# Sequence changes in a minibinder against TonB

The target is the energy transducer TonB from Sphingosinicella sp. BN140058.

Target sequence: MLPKSAYAKGDPVTEPPPLPDGAVAAVPRTGFAWLVQDNDYPPEALRKNAQGSVGFEVWVSAKGRAEACIVTQTSGSRALDDATCRIVSTRARFKPARGAAGEPLRDRVRSSLGWYLERPGAR

Starting binder: NDPFQPANSPHRMVRVVKRLSERYGVDFDASAANDPDAQAAFMAQLARVLRKLADARGEMSEDEREELESAERNFRRAAQ

A model of the two together, with the target as the first chain:
């Protein structure tokens, strides 16, 4: 059961099947934190001093792109949850999973993204 | 009345580490931050650079020490 509507680009997608024996899993090309830019903190979350970690699952296409992003653990902030999947869905790039013969496959990648605030100069 | 600021982007941490490294004579190659094939090696370099900067903490201003502490926290978060 998805904790909320999946963030997906384009047509609806179904959950990727399990990888067959001998497959190499999909790997993000960078850590997900590196996708976050200085101005990405949602203004609503910033005004409320909301912080937290968002757990998510990405469905990765055979071309190494995000097909869907599903929040699996809320941060406690809808704005942070939504921003996480929006950023991942639009910016994440992957080495796709590959079967034993080297053929590209769909996969799932699970991770989390933290949202933190600090005082200026004092943190 | 200082508002809280976003602190979760590792790009800010890299800029701070680069500036402090230049000032305190610590070798740091920031160019690999954008190379996904070198990410593990880059994170290992960051760990070493942060340890060397910590050795220079006594020479730093209060503001620089606070920036170093923020970079250390952001490094631990990015290493997750």

Every structure and effect described here is a prediction, and no binding measurements are involved.

## Pro10→Glu/Pro36→Val

With Pro10→Glu/Pro36→Val, predicted affinity falls sharply from that of the starting binder, which remains the parent sequence. Binder Pro10, in the first helix, rests against target Ala33 and Trp34, while binder Pro36, in the second, meets target Arg29. The mutant cannot be placed reliably on the target. A charge beside the tryptophan or the loss of proline rigidity could be responsible.

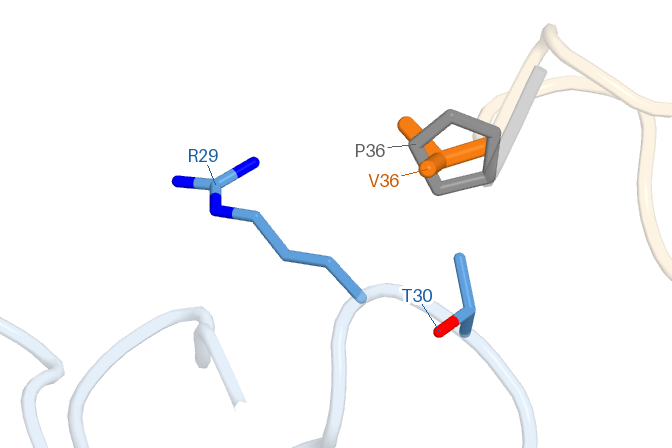
Pro36→Val near target Arg29 and Thr30, with the mutant overlaid on the parent's pose (old side chain gray, new orange, target residues blue). The close-ups each come from a single predicted structure, whose polar contacts are dashed; some don't hold up in repeat predictions, and the text doesn't count them.

## Ala7→Tyr/Arg73→Gln

Ala7→Tyr/Arg73→Gln is expected to hurt and is dropped. In the binder's N-terminal loop, Tyr7 keeps the backbone hydrogen bond to target Tyr116 and adds packing there, but neighboring Asn8 loses its packing against target Tyr41 and Tyr116. In the third helix, neutral Gln73 gives up the arginine's salt bridge to target Glu118. Either loss may matter.

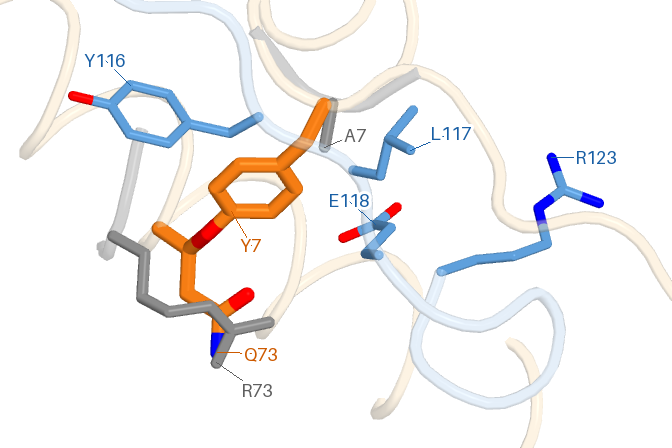
Ala7→Tyr/Arg73→Gln with target Tyr116, Leu117, Glu118 and Arg123.

## Gln5→Arg/Glu64→Tyr/Arg73→Gln

Gln5→Arg/Glu64→Tyr/Arg73→Gln leaves predicted affinity about level, so the parent sequence stays. Binder position 73 again loses target Glu118, but the new Arg5 and the existing Arg12 now form salt bridges to it, which may compensate. Position 5 keeps its backbone bond to that glutamate, and position 64 makes no lasting contact in either form.

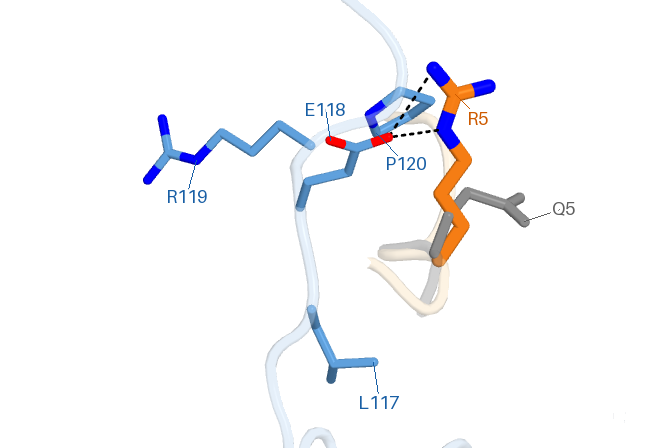
Gln5→Arg beside target Leu117, Glu118, Arg119 and Pro120.

## Met13→Val/Glu66→Pro/Glu67→Asp

Little predicted difference comes of Met13→Val/Glu66→Pro/Glu67→Asp, which is not kept. The shorter Val13 no longer reaches target Trp34, though binder Gln39 now does. In the third helix, Pro66 leans on target Arg123, which the glutamate only grazed, and position 67 stays out of contact. Met13 appears to be a dispensable partner of the tryptophan.

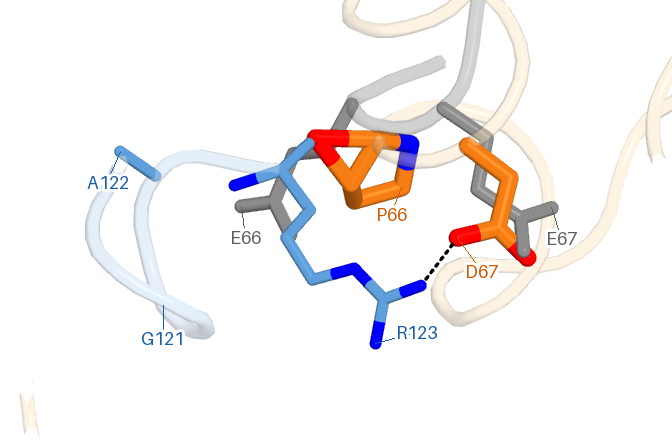
Glu66→Pro/Glu67→Asp near target Gly121, Ala122 and Arg123.

## Ser9→Asn

Ser9→Asn is expected to help, and this mutant becomes the parent sequence. The serine, just before the binder's first helix, hydrogen bonds to the backbone of target Val36. Asparagine instead lies against target Val36 and Gln37 and hydrogen bonds to Asp38. Its longer, neutral amide probably suits this polar loop by covering more surface without bringing like charge to the aspartate. Binder Asp37 also gains a salt bridge to target Arg29.

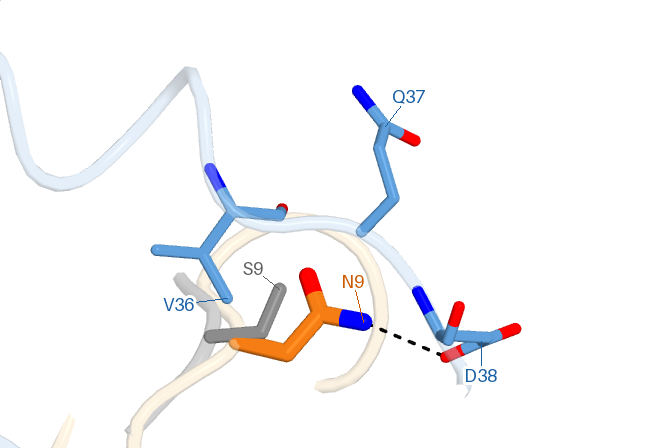
Ser9→Asn against target Val36, Gln37 and Asp38.

## Phe4→Val/Asn8→Ala/Asn9→Ala

Predicted affinity falls steeply for Phe4→Val/Asn8→Ala/Asn9→Ala, and the changes are discarded. Binder Val4 still touches target Leu117 and Glu118 but misses Asn49 and Arg119. Ala8 loses the asparagine's hydrogen bond to the target Gly114 backbone and its packing with Tyr41, Trp115 and Tyr116. Ala9 lets go of target Val36. Together, the smaller side chains seem to leave the loop poorly anchored.

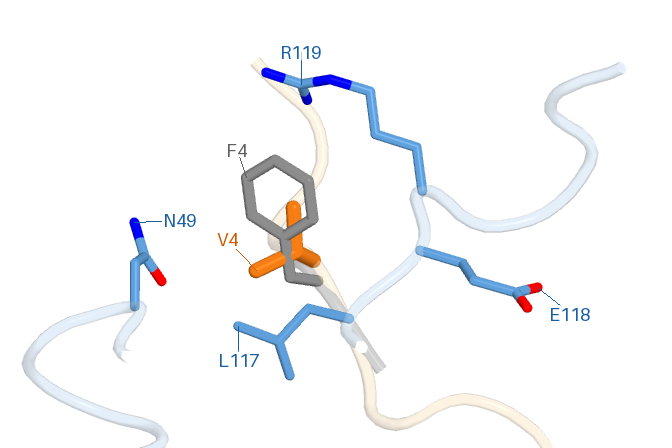
Phe4→Val with target Asn49, Leu117, Glu118 and Arg119.

## Asn8→Gln/Ala33→Glu/Arg77→Lys

Asn8→Gln/Ala33→Glu/Arg77→Lys is expected to hurt badly and is not adopted. Binder Gln8 retains the amide but, being longer, loses the bond to target Gly114 and contact with Tyr116. Lys77 stays against target Tyr116 without the arginine's salt bridge to Glu118. Binder position 33 only brushes target Trp34, before and after. Side-chain geometry seems to matter even when the chemistry is conserved.

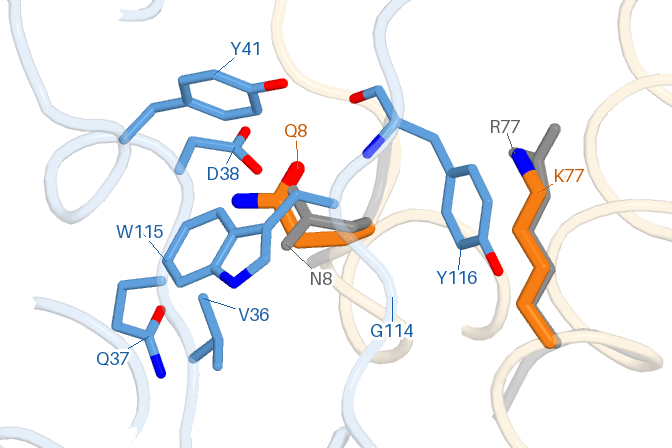
Asn8→Gln/Arg77→Lys among target Val36, Gln37, Asp38, Tyr41, Gly114, Trp115 and Tyr116.

## Phe4→Leu/Gln5→Lys/Asn9→Gly

For Phe4→Leu/Gln5→Lys/Asn9→Gly, predicted affinity falls, so the parent sequence stands. Binder Leu4 and Lys5 preserve their predecessors' contacts. Gly9 loses the whole hold on target Val36, Gln37 and Asp38, and binder Asn8 slips off target Tyr41. The glycine, flexible and without a side chain, is the likeliest cause, although it is not tested alone.

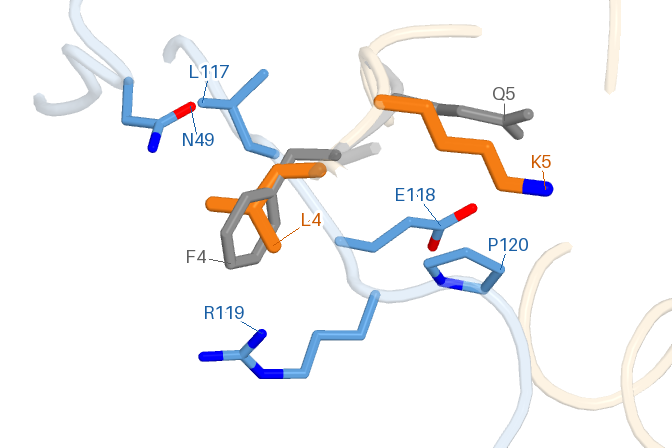
Phe4→Leu/Gln5→Lys with target Asn49 and Leu117 through Pro120.

## Arg15→Asn/Ala78→Met

Arg15→Asn/Ala78→Met is expected to hurt and is set aside. Near the binder's C-terminus, Met78 reaches target Trp34, which alanine hardly met. In the first helix, however, short, neutral Asn15 cannot replace the arginine's salt bridge to target Asp38. The added hydrophobic contact apparently fails to offset this and the looser packing of binder Asn8 and Asn9.

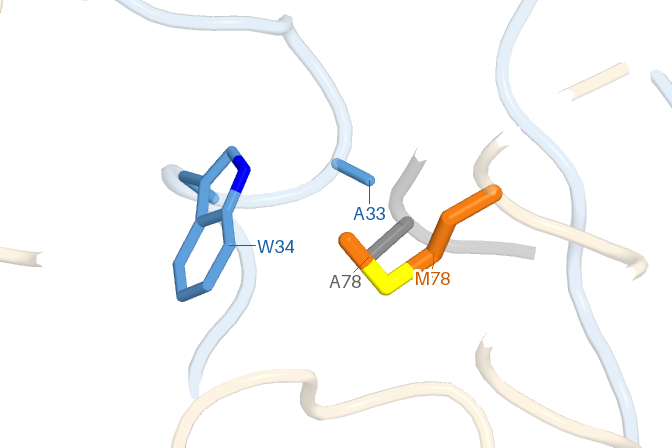
Ala78→Met beside target Ala33 and Trp34.

## Phe42→His/Leu46→Met/Arg73→Tyr

Phe42→His/Leu46→Met/Arg73→Tyr brings a large fall in predicted affinity and goes no further. In the parent sequence, Phe42 and Leu46 of the second helix offer target Trp34 a hydrophobic surface, and Arg73 pairs with target Glu118. The mutant has no trustworthy bound arrangement, so harm from a more polar surface and a missing charge can only be inferred.

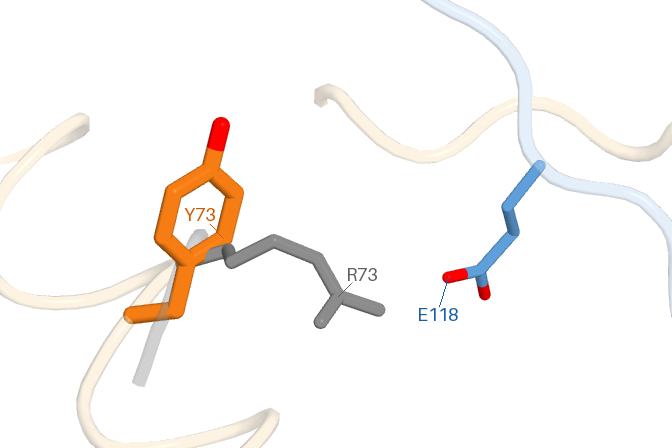
Arg73→Tyr near target Glu118.

## Asn8→Trp

With Asn8→Trp alone, predicted affinity falls, and the asparagine is retained. The indole touches target Ala33 and Tyr116, and the residue's backbone bonds to Tyr116, but the contacts with target Tyr41, Trp115 and Gly114 vanish. Binder Phe4 also loses target Leu117 and Glu118. The site appears to favor a compact amide, with a bulky ring disturbing the surrounding loop.

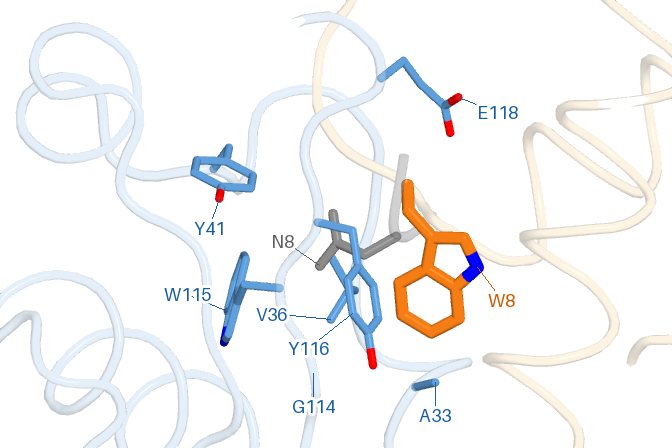
Asn8→Trp among target Ala33, Val36, Tyr41, Gly114, Trp115, Tyr116 and Glu118.

## Val14→Leu/Glu62→Leu/Arg73→Ser

Val14→Leu/Glu62→Leu/Arg73→Ser is expected to hurt greatly, leaving the parent sequence in place. Binder Leu14 meets target Trp34 as valine did, and position 62 stays off the interface. Ser73 loses the salt bridge to target Glu118, and binder Arg77 loses its own as well. Leaving that glutamate without these partners may explain the result, though crowding by Leu14 is also possible.

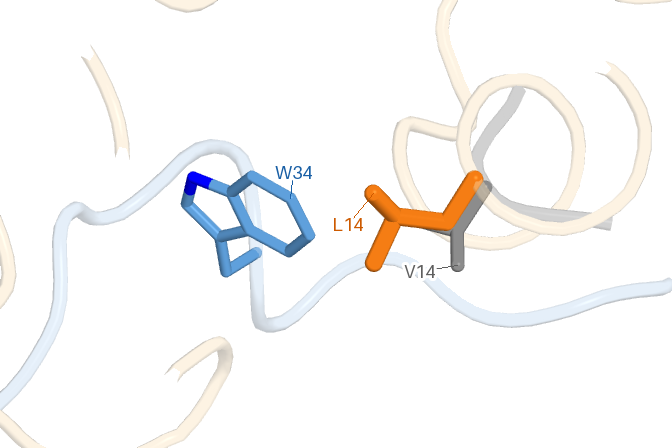
Val14→Leu against target Trp34.

## Asp2→Leu/Met43→Tyr

Predicted affinity falls with Asp2→Leu/Met43→Tyr, and neither change is kept. At the binder's tip, Leu2 loses the aspartate's contact with target Pro120. Tyr43 stays against target Trp34 and adds a hydrogen bond, while binder Asn9 loses target Val36 and binder Asp37 trades target Arg29 for Lys95. These mixed shifts point to no clear cause.

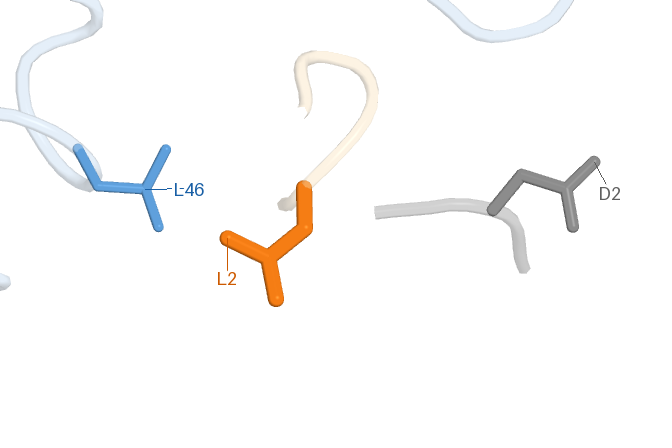
Asp2→Leu near target Leu46, with the parent binder overlaid on the mutant's pose.

## Glu66→Arg

Glu66→Arg is expected to make little difference and is not carried forward. Either side chain rests on target Gly121. Tolerance of a full charge reversal suggests that charge matters little at this edge of the binder's third helix.

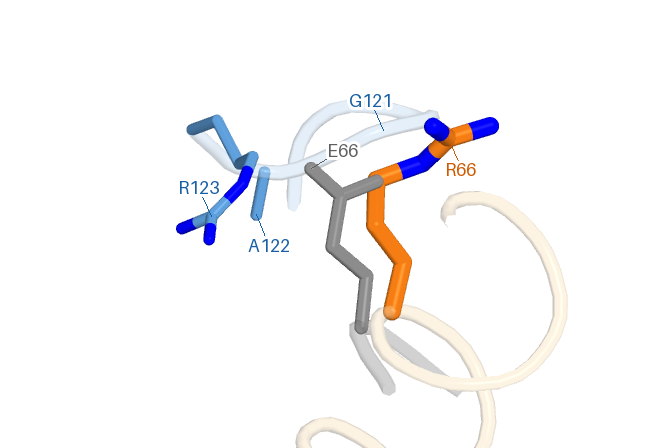
Glu66→Arg near target Gly121, Ala122 and Arg123.

## Phe4→Leu/Ala33→His/Gln39→Met

With Phe4→Leu/Ala33→His/Gln39→Met, predicted affinity rises, giving a new parent sequence. Binder Leu4 keeps all the phenylalanine's partners, and His33 only skims target Thr30. Met39 takes over the glutamine's place against target Thr30 and Trp34, where a nonpolar side chain plausibly fits better. Binder Pro36 also gains target Val27 and Lys95. No single change can be credited, and Leu4 also appeared in an earlier mutant with lower predicted affinity.

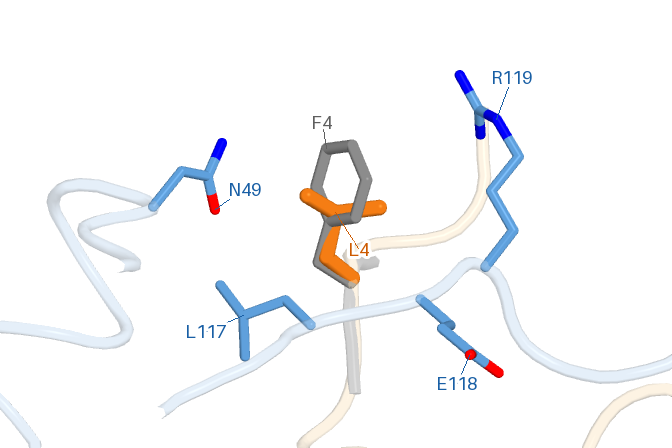
Phe4→Leu with target Asn49, Leu117, Glu118 and Arg119.

## Ala7→Leu/Asn9→Asp/Phe42→Asp

Ala7→Leu/Asn9→Asp/Phe42→Asp is expected to hurt severely and is dropped. Binder Leu7 keeps its backbone bond but loses target Leu117. Asp9 sets a negative charge beside target Asp38, whose salt bridge with binder Arg15 disappears. Asp42 abandons target Trp34, as does binder Met43. Charge repulsion and lost hydrophobic cover probably both contribute.

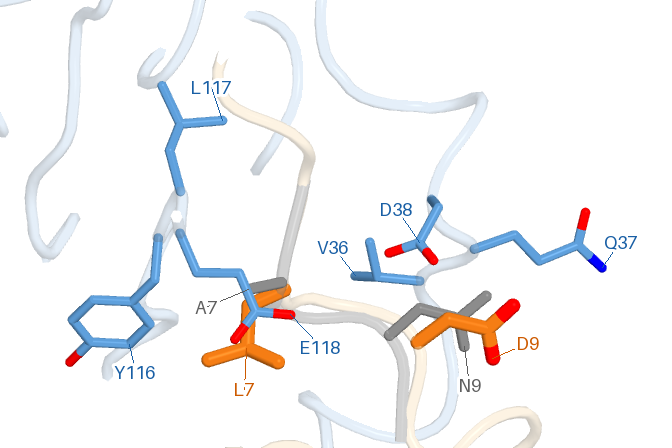
Ala7→Leu/Asn9→Asp with target Val36, Gln37, Asp38, Tyr116, Leu117 and Glu118.

## Asp63→Glu/Asn74→Ser

Asp63→Glu/Asn74→Ser is expected to help and enters the parent sequence. Both changes lie in the binder's third helix. Asp63 only grazed target Ala122 and Arg123, and neither new residue makes a lasting contact. Binder Ser70 even loses a hydrogen bond to target Glu118, so the contacts do not explain the gain.

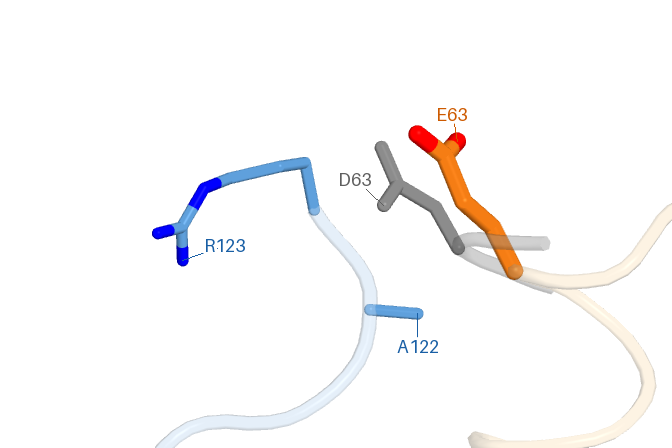
Asp63→Glu near target Ala122 and Arg123.

## Arg12→Lys/Asp35→Glu/Glu66→Gln

Predicted affinity holds roughly steady with Arg12→Lys/Asp35→Glu/Glu66→Gln, so the parent sequence is unchanged. Binder Lys12 has less contact with target Asp38 than arginine had, while the longer Glu35 reaches target Arg29 to form a salt bridge. Gln66 preserves a hydrogen bond to the target Ala122 backbone. The gains and losses may be small or may cancel.

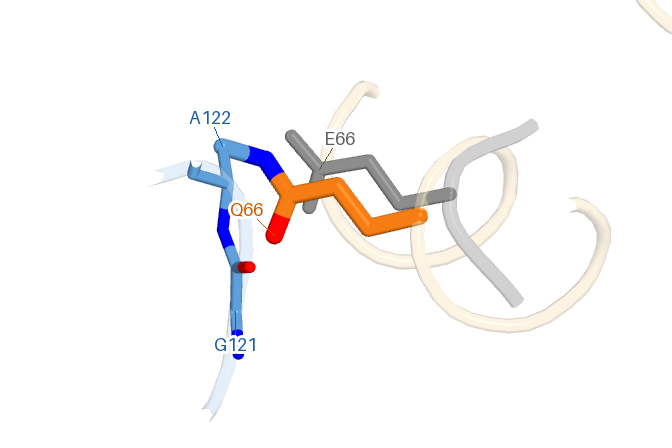
Glu66→Gln beside target Gly121 and Ala122.

## Pro10→Gln/Arg12→His/Phe42→Met

Pro10→Gln/Arg12→His/Phe42→Met makes predicted affinity fall sharply and is not adopted. Binder Gln10 and Met42 still touch target Trp34, but position 10 loses target Ala33, and His12 loses target Asp38. Binder Asn8 also slips from target Tyr41 and Tyr116. The rigid rings of Pro10 and Phe42 may shape the interface in ways flexible side chains cannot.

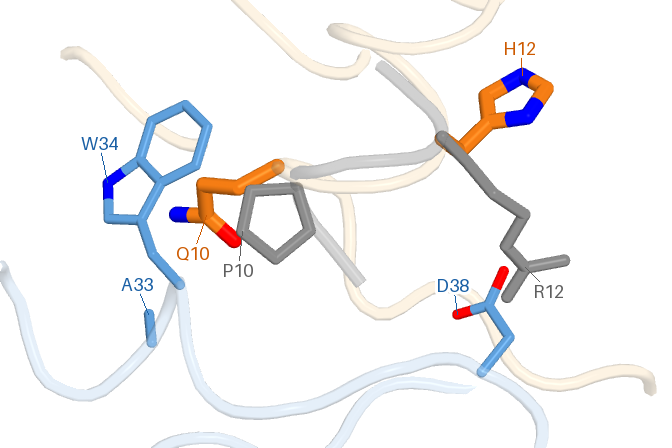
Pro10→Gln/Arg12→His with target Ala33, Trp34 and Asp38.

## The resulting binder

The best design carries Phe4→Leu/Ser9→Asn/Ala33→His/Gln39→Met/Asp63→Glu/Asn74→Ser. Its predicted affinity is far above that of the starting binder, and its interface is modelled with confidence.

Final sequence: NDPLQPANNPHRMVRVVKRLSERYGVDFDASAHNDPDAMAAFMAQLARVLRKLADARGEMSEEEREELESAERSFRRAAQ

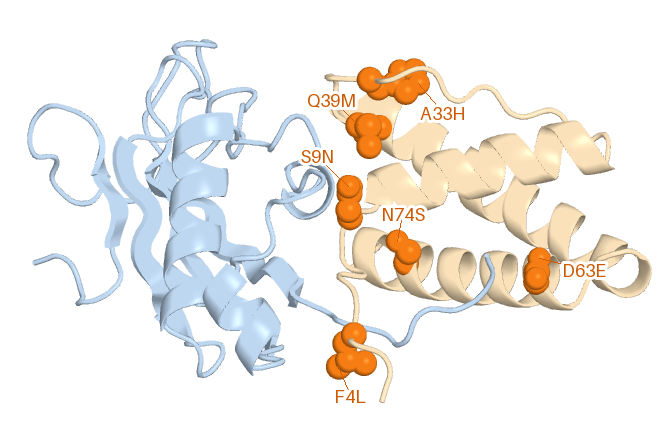
The whole final complex, with the target pale blue, the binder pale orange and side chains that differ from the start as orange spheres.

## What this target wants from a binder

The predictions favor an N-terminal binder loop running along target Tyr116 to Glu118, held by backbone hydrogen bonds from positions 5 and 7. They favor leucine or phenylalanine at 4, a small residue at 7, and asparagine at both 8 and 9. Only those last two preferences rest on single changes.

Target Trp34 is best served in the models by a largely nonpolar cradle of binder Pro10, Val14, Met39, Phe42, Met43 and Leu46. Every mutant replacing Pro10 or Phe42 fares much worse, though always with other changes present. The target's acids favor positive partners: binder Arg15 for Asp38, and Arg73 and Arg77 for Glu118, where an arginine at 5 may substitute for Arg73. Binder position 66 tolerates varied side chains.

The predictions argue against shrinking or enlarging binder Asn8, putting glycine or an acid at 9, placing charge against target Trp34, and removing salt bridges to target Asp38 or Glu118 without a replacement.